User: The target is a bacterial purine nucleoside phosphorylase: MSLLEQCIIPEWPAPKNVRALQTTRNGGISAAPYDSFNLSSYVGDDPVAVTRNRELLQTVLPGEPLWLQQVHGITVADADHATQPVKADASISSQPGSVCVAMTADCLPVLLCNDRGSVVSAVHAGWRGLCDGVIEQTAYAMDEPGHALMAWMGPAIGANAFEVGDEVRAEFIAKNPQAAAAFRQNLPGKWLADIYHLARLRLSDLGITRVYGGGLCTYTDSKKFFSFRRDNVTGRMGTFIWLEQ

The starting nanobody, numbered sequentially along its chain, is: QVQLVESGGGLVQTGDSLRLSCAASGRTYTLLAMGWFRQAPGKERELVAAIKGFSGRTYYADFAKGRFTISRDNAKNMLYLRMSSLKPEDTAVYYCAASGIPPDIDDAESYNYWGQGTQVTVSS

Predicted complex (target, then binder):
């Protein structure tokens, strides 16, 4: 069966020339504990397996993605003009054939595009980058009003599994008191966080009200997704977006 | 880790044209804005023109509208300022500036990379 049958195609009303792809853990050649479609060279997997898995993507992508050295920050890279290595947690493209990617195993991947199909982005939003403004910095780089943008949220750790401390909750509430609704107390000093809800709040503040996807849990669905919180030593999935001619 | 080096300044006469250049090097692909500021003796730095790094949208100070044009060449990592119809009051040191974080476009203090400046002197 093809790699595409193992992937998720975002269901969102993007322009026809905007293409996107979400990998799962399946469809590659990596051995346990990276079984099987690990895309990261930073997690201790066999480099031959990672290379082979990335080559399988070339059957469905228009070119080599701008792989990022993600650092949980807010830096946005220009995928049209960057050369690796690139330290960033988001990338943007306005040229056909450039591929933006975010790699995750629990952190929230967010795709953005505009109504004209002239600019796309991929964002790696761990809780710290999300709180510090990686989505906002990406939207600034896209230079479109929020009502002209739409977002798709890929698989992340879900609200029933994402345990955080008081300090994480306090940081989000300091930015927006409405973020309190995205947390419910699990144990004294511990909270279950809804990172999808937190991202919707940040997107809404930018005027981006057309938000799709979400509702998945990388932790719970171990057959489909890698999860760092669940397995510690594990692979990474990729969330890809590009423009066609 | 971005370096900026200006060139193209000099002495010109009222009514002349001049093109300033700014060579950028380093992690230029992370820049969200680039621009030109100027500083006349005894005055604060002021925006001349700016361009957003990815979108290419341009912004001009009122005194520059219709006379100055900012542009860039991404392949060469160059930023330009073409100045025409120059006047003695345009005499200043012109600085190339850039930011890897969103700046207030016209606020010099919100830009985090600067060149050394190039002198433009317009004689009557």
């Amino acid at each position: 069966m093809s790699l595409l049958e193992q992937c998720i195609i975002p269901e969102w009303p993007a322009p026809k020339n905007v293409r996107a792809l979400q990998t799962t853990r399946n469809g590659g050649i990596s051995a346990a504990p990276y079984d099987s479609f690990n895309l990261s060279s930073y997690v201790g997997d066999d480099p031959v397996a990672v290379t082979r898995n990335r080559e399988l993507l070339q059957t469905v992508l228009p070119g080599e993605p701008l792989w990022l050295q993600q650092v949980h920050g807010i830096t946005v890279a220009d995928a049209d003009h960057a050369t690796q290595p690139v330290k960033a947690d988001a990338s943007i493209s306005s040229q056909p054939g450039s591929v933006c990617v975010a790699m995750t195993a629990d952190c929230l991947p967010v795709l953005l595009c505009n109504d004209r199909g002239s600019v796309v982005s991929a964002v790696h939003a761990g809780w710290r980058g999300l709180c510090d403004g990686v989505i906002e910095q990406t939207a600034y780089a896209m230079d479109e009003p929020g009502h002209a943008l739409m977002a798709w949220m890929g698989p992340a750790i879900g609200a029933n599994a994402f345990e955080v401390g008081d300090e994480v909750r306090a940081e989000f509430i300091a930015k927006n008191p409405q973020a309190a609704a995205a947390f419910r107390q699990n144990l004294p000093g511990k909270w279950l966080a809804d990172i999808y809800h937190l991202a919707r709040l940040r997107l809404s503040d930018l005027g981006i009200t057309r938000v799709y996807g979400g509702g998945l849990c990388t932790y719970t669905d171990s057959k489909k997704f890698f999860s760092f919180r669940r397995d510690n030593v594990t692979g990474r999935m990729g969330t890809f977006i590009w423009l066609e001619q | 880790q971005v370096q900026l080096v200006e060139s193209g300044g000099g002495l010109v006469q009222t009514g002349d044209s001049l093109r300033l250049s700014c060579a950028a090097s380093g992690r230029t692909y992370t820049l969200l804005a680039m621009g030109w500021f100027r500083q006349a003796p005894g005055k604060e730095r002021e925006l001349v023109a700016a361009i957003k790094g990815f979108s290419g949208r341009t912004y001009y100070a009122d005194f520059a509208k219709g006379r100055f044009t900012i542009s860039r060449d991404n392949a060469k990592n160059m930023l330009y300022l073409r100045m025409s119809s120059l006047k003695p009051e345009d005499t200043a040191v012109y600085y190339c500036a850039a930011s890897g974080i969103p700046p207030d476009i016209d606020d010099a203090e919100s830009y985090n990379y600067w060149g050394q400046g190039t002198q433009v002197t317009v004689s009557s």

All structures and outcomes here are computed predictions, and none is a laboratory measurement.

Does mutating the binder's leucine 32 to valine and phenylalanine 54 to leucine improve the predicted fit?

Reply: No, predicted binding worsens sharply. In the parent, the best design so far, Leu32 in CDR1 rests on the target's helical Gln137 and Tyr140, while Phe54 in CDR2 covers its Val76, Asp78, Ile92 and Ala141. The variant has no reliable pose. Both replacements are smaller, so lost hydrophobic packing is a plausible cause.

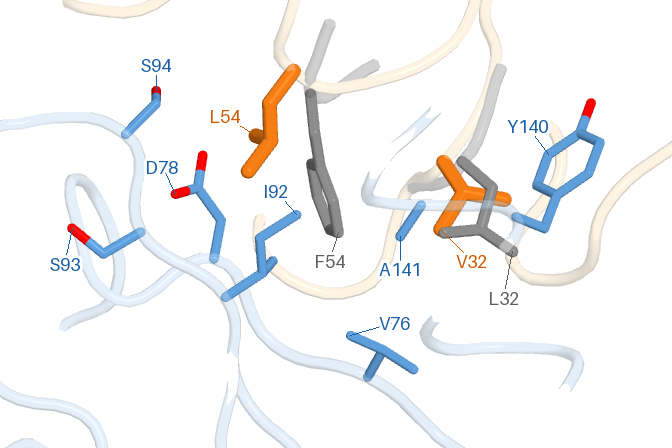
Leucine 32 to valine and phenylalanine 54 to leucine, overlaid on the parent's pose, with old side chains gray, new ones orange and target residues, including Ile92 and Tyr140, blue. Only one of the repeated predictions is pictured each time, with dashes for its possible hydrogen bonds; the text follows the consensus of the predictions, so the two can differ.

User: If built, would a variant with glycine 100 to glutamate and aspartate 104 to asparagine, both in CDR3, beat the parent?

Reply: Most likely, yes, and it becomes the parent. Glu100 keeps the glycine's backbone hydrogen bond to the target's Gln137, and neither residue at 104 makes a lasting contact, so the contacts leave the gain unexplained.

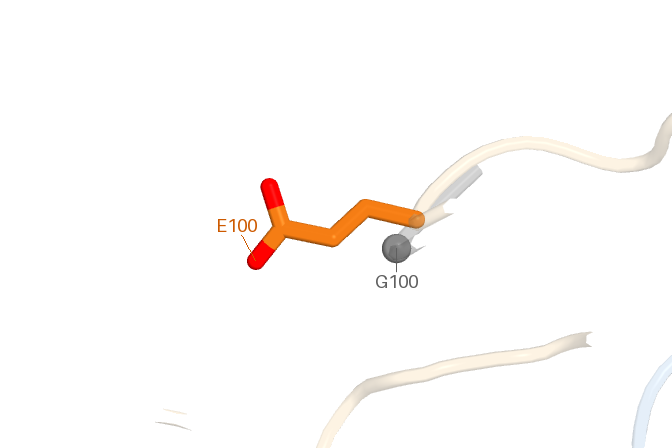
Glycine 100 to glutamate, with no target residue near enough to draw.

User: Do phenylalanine 54 to isoleucine and serine 99 to alanine make a weaker or stronger partner?

Reply: Weaker, the prediction suggests. Ile54 still meets the target's Asp78 and Ile92 but misses Val76 and Ala141, and position 99 in CDR3 stays off the target. The reduced coverage may matter, though this trial cannot separate the mutations.

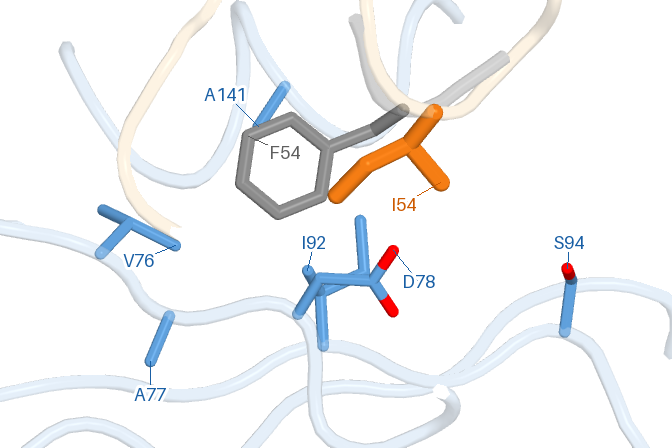
Phenylalanine 54 to isoleucine, beside the target's Val76, Asp78, Ile92 and Ala141.

User: Would leucine 32 to isoleucine and serine 55 to aspartate compromise the binder's hold?

Reply: Yes, severely in the prediction, which finds no dependable pose. Ser55 in CDR2 hydrogen-bonds to the target's Asp143, so an aspartate there would bring like charges together. Isoleucine, branching nearer the backbone, may also fit poorly where Leu32 meets the target's Gln137, Tyr140 and Ala141.

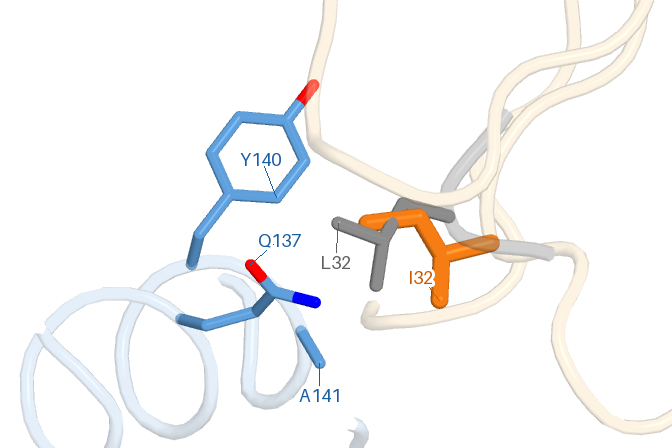
Leucine 32 to isoleucine, overlaid on the parent's pose by the target's Gln137, Tyr140 and Ala141.

User: In what direction, if any, would tyrosine 29 to serine, leucine 32 to tryptophan and phenylalanine 54 to isoleucine move binding?

Reply: Steeply downward, as modelled, with no trustworthy pose. Tyr29 in CDR1 lies against the target's Ala77, Ala82 and Val86 and shares a backbone hydrogen bond with Asp78. Serine would give up much of that surface, tryptophan could crowd the target helix, and isoleucine covers less than Phe54.

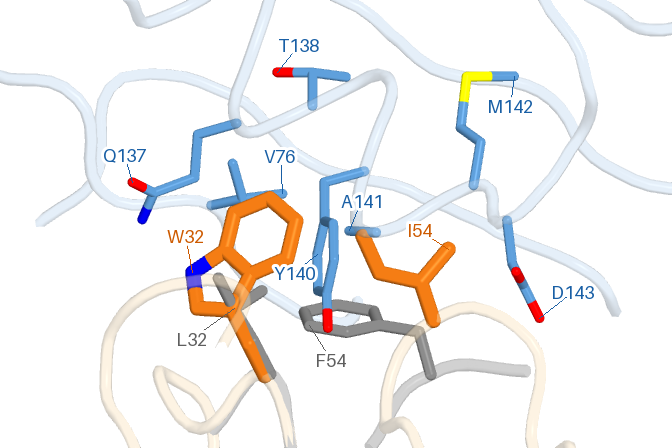
Leucine 32 to tryptophan and phenylalanine 54 to isoleucine, overlaid on the parent's pose near the target's Val76, Gln137 and Tyr140.

User: Do arginine 27 to leucine, tyrosine 29 to asparagine and arginine 57 to serine improve complementarity?

Reply: No, predicted binding is much worse. Arg27 in CDR1 only grazes the target's Lys87, and leucine makes no lasting contact. Asn29 trades the tyrosine's contacts for packing on the target's Thr75 and a hydrogen bond to the Lys87 backbone. In CDR2, Arg57's salt bridge to the target's Asp143 becomes a plain hydrogen bond. The binder's Thr30, Leu32 and framework Asn74 also lose contacts, suggesting that the damage spreads.

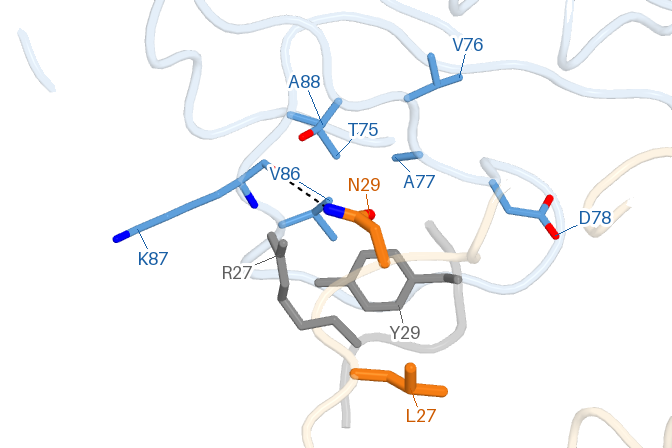
Arginine 27 to leucine and tyrosine 29 to asparagine, near the target's Thr75, Asp78 and Lys87.

User: Would a variant with tyrosine 29 to arginine and proline 102 to aspartate outdo the parent?

Reply: Probably not; it is expected to fall far short and has no convincing pose. Arginine would put a charge on the target's nonpolar Ala77, Ala82 and Val86, and aspartate would put another where Pro102 in CDR3 leans on the target's Tyr140. Either could be costly.

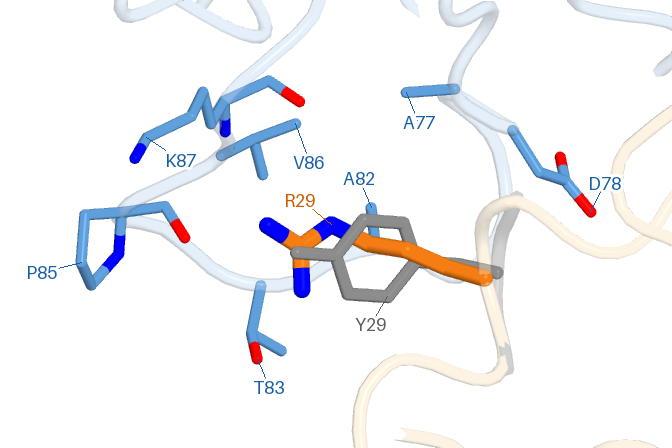
Tyrosine 29 to arginine, overlaid on the parent's pose by the target's Ala77, Ala82 and Val86.

User: Is the partner weaker or stronger with proline 102 to valine and isoleucine 105 to tryptophan in CDR3?

Reply: Weaker, according to the prediction. Val102 keeps touching the target's Tyr140 and adds packing and a backbone hydrogen bond to Gln137. Trp105 settles against Tyr140, which isoleucine only brushed. However, the binder's Tyr29 leaves the target's Ala77 and its Asn74 leaves His81. Local gains evidently need not improve the whole interface.

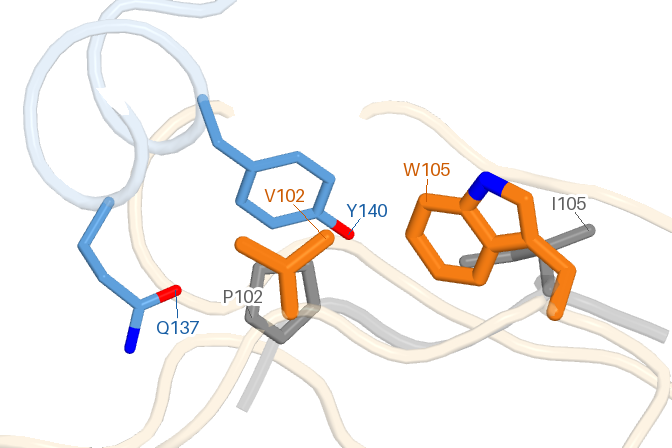
Proline 102 to valine and isoleucine 105 to tryptophan, beside the target's Gln137 and Tyr140.

User: Would phenylalanine 54 to serine, glutamate 100 to tyrosine and proline 103 to leucine loosen the hold?

Reply: Yes, the predicted loss is large, and the pose is uncertain. Serine probably cannot replace a ring against the target's Val76, Ile92 and Ala141. The other mutations may disturb CDR3, where Glu100's backbone bonds to the target's Gln137 and Pro103 touches Tyr140.

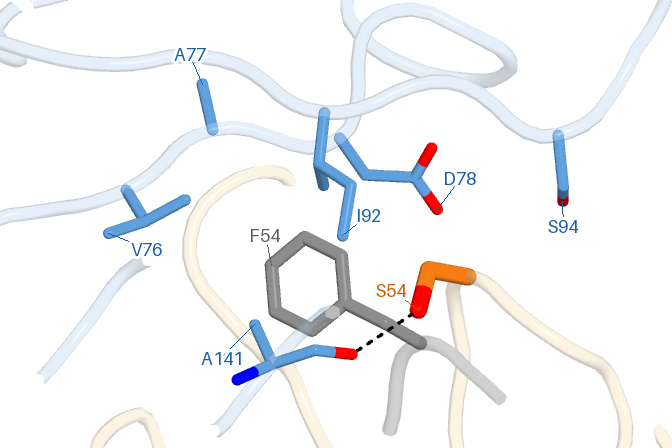
Phenylalanine 54 to serine, near the target's Val76, Ile92 and Ala141.

User: Which way would lysine 52 to leucine and isoleucine 105 to valine move binding?

Reply: Far downward in the prediction, leaving no credible pose. Lys52 in CDR2 lies against the target's Tyr140 and forms a salt bridge with Asp143, which leucine cannot do. Since Ile105 hardly reaches the target, the lost charge is the likelier cause.

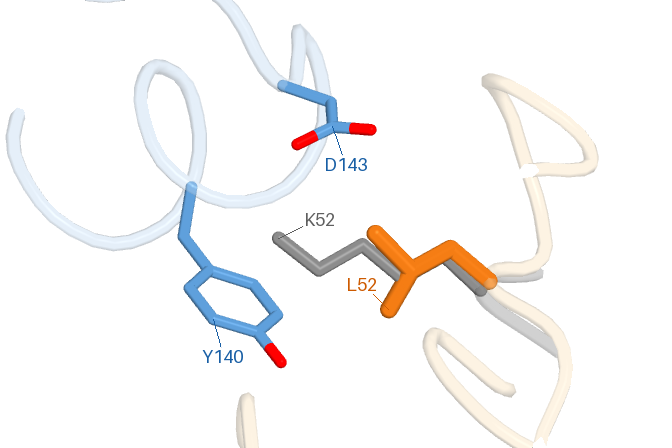
Lysine 52 to leucine, overlaid on the parent's pose by the target's Tyr140 and Asp143.

User: Do phenylalanine 54 to isoleucine and proline 102 to arginine improve the fit?

Reply: Yes, predicted binding improves, making this the parent. Ile54 again keeps only the target's Asp78 and Ile92. Arg102 stays on its Tyr140 and adds a backbone hydrogen bond to Gln137. The binder's Thr30 takes over the target's Ala77 from Tyr29, and the His81 contact goes. Ile54 fared worse alongside Ala99, which points toward arginine, though Val102 made the same bond without an overall gain.

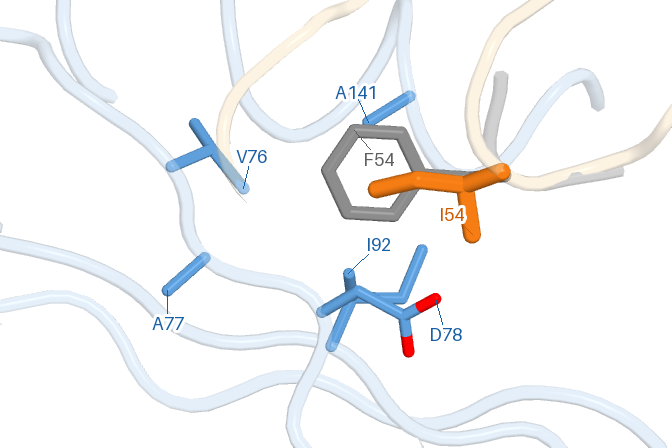
Phenylalanine 54 to isoleucine, by the target's Asp78 and Ile92.

User: Assuming it were built, would a variant with tyrosine 29 to histidine and arginine 57 to histidine beat this parent?

Reply: Probably not; it is predicted to trail badly, with no settled pose. Histidine offers less nonpolar surface than Tyr29 to the target's Ala82 and Val86. Being short and mostly neutral, it is also unlikely to preserve Arg57's salt bridge to the target's Asp143.

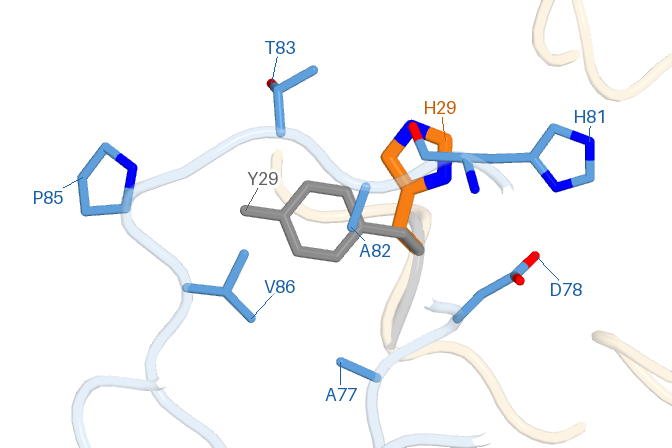
Tyrosine 29 to histidine, near the target's Asp78, Ala82 and Val86.

User: Do tyrosine 29 to serine and arginine 57 to threonine give a weaker or stronger partner?

Reply: Much weaker, it appears from the prediction. Ser29 keeps the backbone bond to the target's Asp78 and the contact with Ala82, but loses Val86. Thr57 hydrogen-bonds to the target's Asp143 without a salt bridge. The binder also shifts position, and its Glu100 lets go of the target's Gln137.

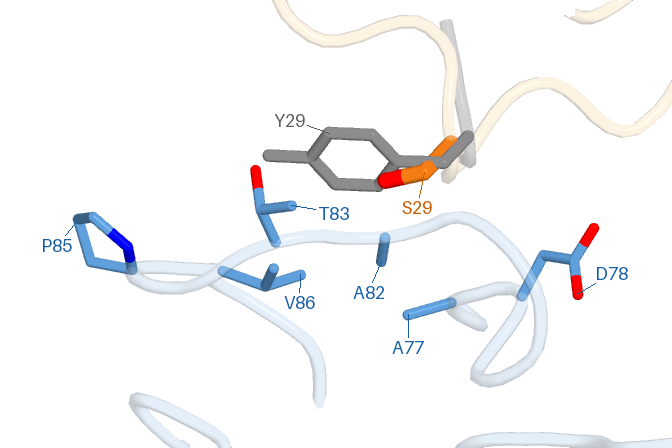
Tyrosine 29 to serine, beside the target's Asp78, Ala82 and Val86.

User: Would leucine 32 to phenylalanine and arginine 57 to proline compromise the hold?

Reply: Yes, heavily as computed, and no reliable pose emerges. Proline removes the charge Arg57 offers the target's Asp143 and may distort the backbone. Phenylalanine may be too bulky where Leu32 meets the target's Tyr140.

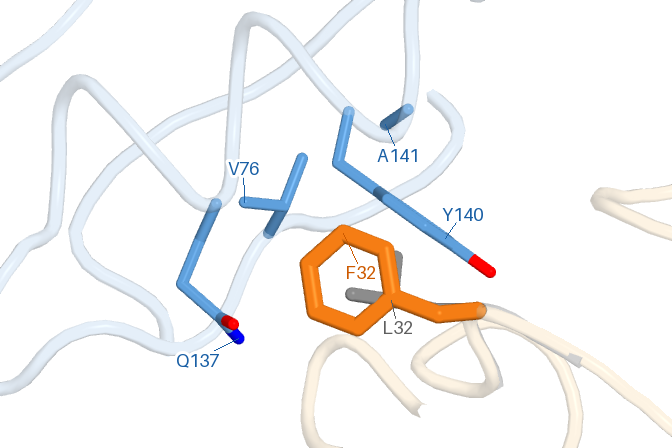
Leucine 32 to phenylalanine, overlaid on the parent's pose near the target's Gln137, Tyr140 and Ala141.

User: Where would alanine 33 to valine in CDR1 and aspartate 106 to glycine in CDR3 take binding?

Reply: Upward, the prediction says, so this becomes the parent. Val33 sits against the target's Tyr140, which alanine scarcely reached, while position 106 stays clear of the target. The binder's Leu32 and Pro103 leave Tyr140, and its Glu100 loses the bond to Gln137. Valine's packing may outweigh these losses, but glycine could also help by altering the loop.

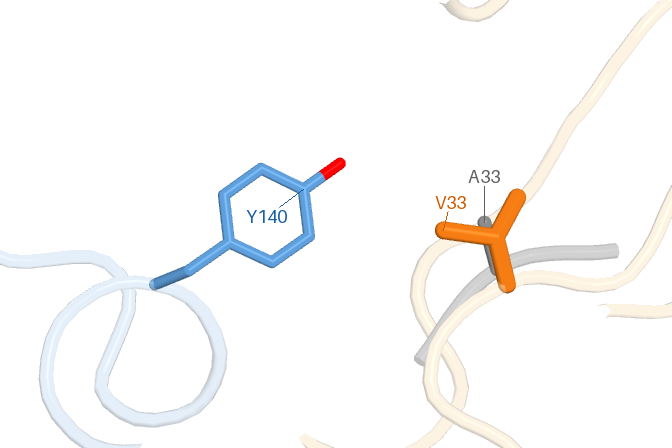
Alanine 33 to valine, beside the target's Tyr140.

User: Do tyrosine 29 to tryptophan and arginine 102 to asparagine improve complementarity?

Reply: No, predicted binding drops sharply. Trp29 keeps the target's Asp78 and Ala82 and adds Val86, and the binder's Leu32 and Pro103 return to the target's Tyr140. Asn102 also touches Tyr140 but lacks arginine's backbone bond to Gln137. That loss may matter, yet the contacts hardly account for so large a fall.

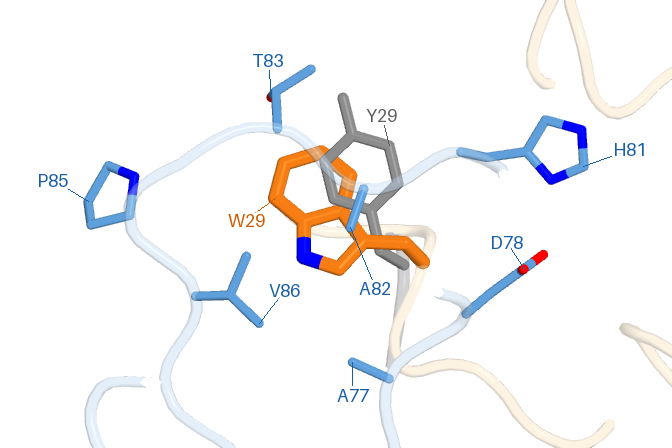
Tyrosine 29 to tryptophan, near the target's Asp78, Ala82 and Val86.

User: If built, would a variant with threonine 30 to glycine, glycine 53 to valine and isoleucine 54 to phenylalanine beat the parent?

Reply: Most likely, yes, and it is carried forward. Gly30 in CDR1 gives up threonine's packing on the target's Thr75 and Ala77, only skimming Thr75 and Val76. Position 53 in CDR2 remains off the target, and Phe54 meets Asp78 and Ile92 as isoleucine did. Elsewhere, the binder's Tyr29 gains a hydrogen bond to the target's Lys87 backbone, Leu32 regains Tyr140 and Glu100 regains Gln137. The loops may seat better, though no single mutation can be credited.

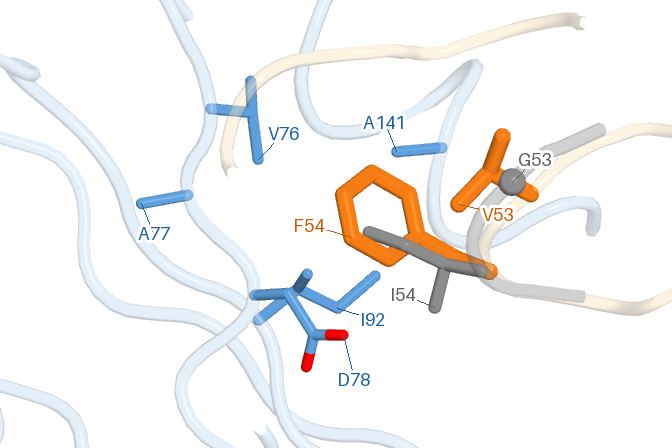
Isoleucine 54 to phenylalanine and glycine 53 to valine, near the target's Val76, Asp78 and Ile92.

User: Which design is best overall?

Reply: That last variant, whose modelled interface is confident and whose predicted binding is far better than the start's. It carries Gly30, Val33, Val53, Glu100, Arg102, Asn104 and Gly106, with Phe54 restored: QVQLVESGGGLVQTGDSLRLSCAASGRTYGLLVMGWFRQAPGKERELVAAIKVFSGRTYYADFAKGRFTISRDNAKNMLYLRMSSLKPEDTAVYYCAASEIRPNIGDAESYNYWGQGTQVTVSS

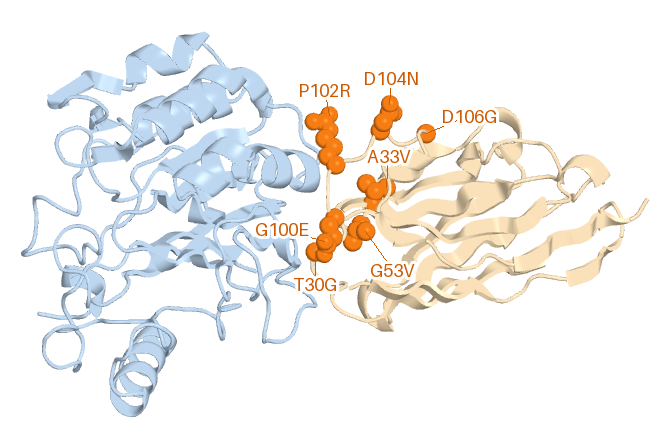
The final complex, with the target pale blue, the binder pale orange and side chains that differ from the start as orange spheres.

User: What does this target want from a binder?

Reply: Around the target's Asp143, the predictions favor positive Lys52 and Arg57 with a small hydrogen-bonding Ser55. Against its helix, they favor medium-sized aliphatic Leu32 and Val33 on Tyr140, with Arg102 alongside and backbone bonds from positions 100 and 102 to Gln137. On its strands and loops, they favor Tyr29 by Asp78, Ala82, Val86 and Lys87, and a hydrophobic residue at 54 over Ile92: phenylalanine in the best design, though isoleucine can serve.

They disfavor removing positive charge or adding negative charge near the target's Asp143, and every variant replacing the binder's Tyr29 or Leu32 fares far worse. Since mutations always come in groups here, these preferences are inferences.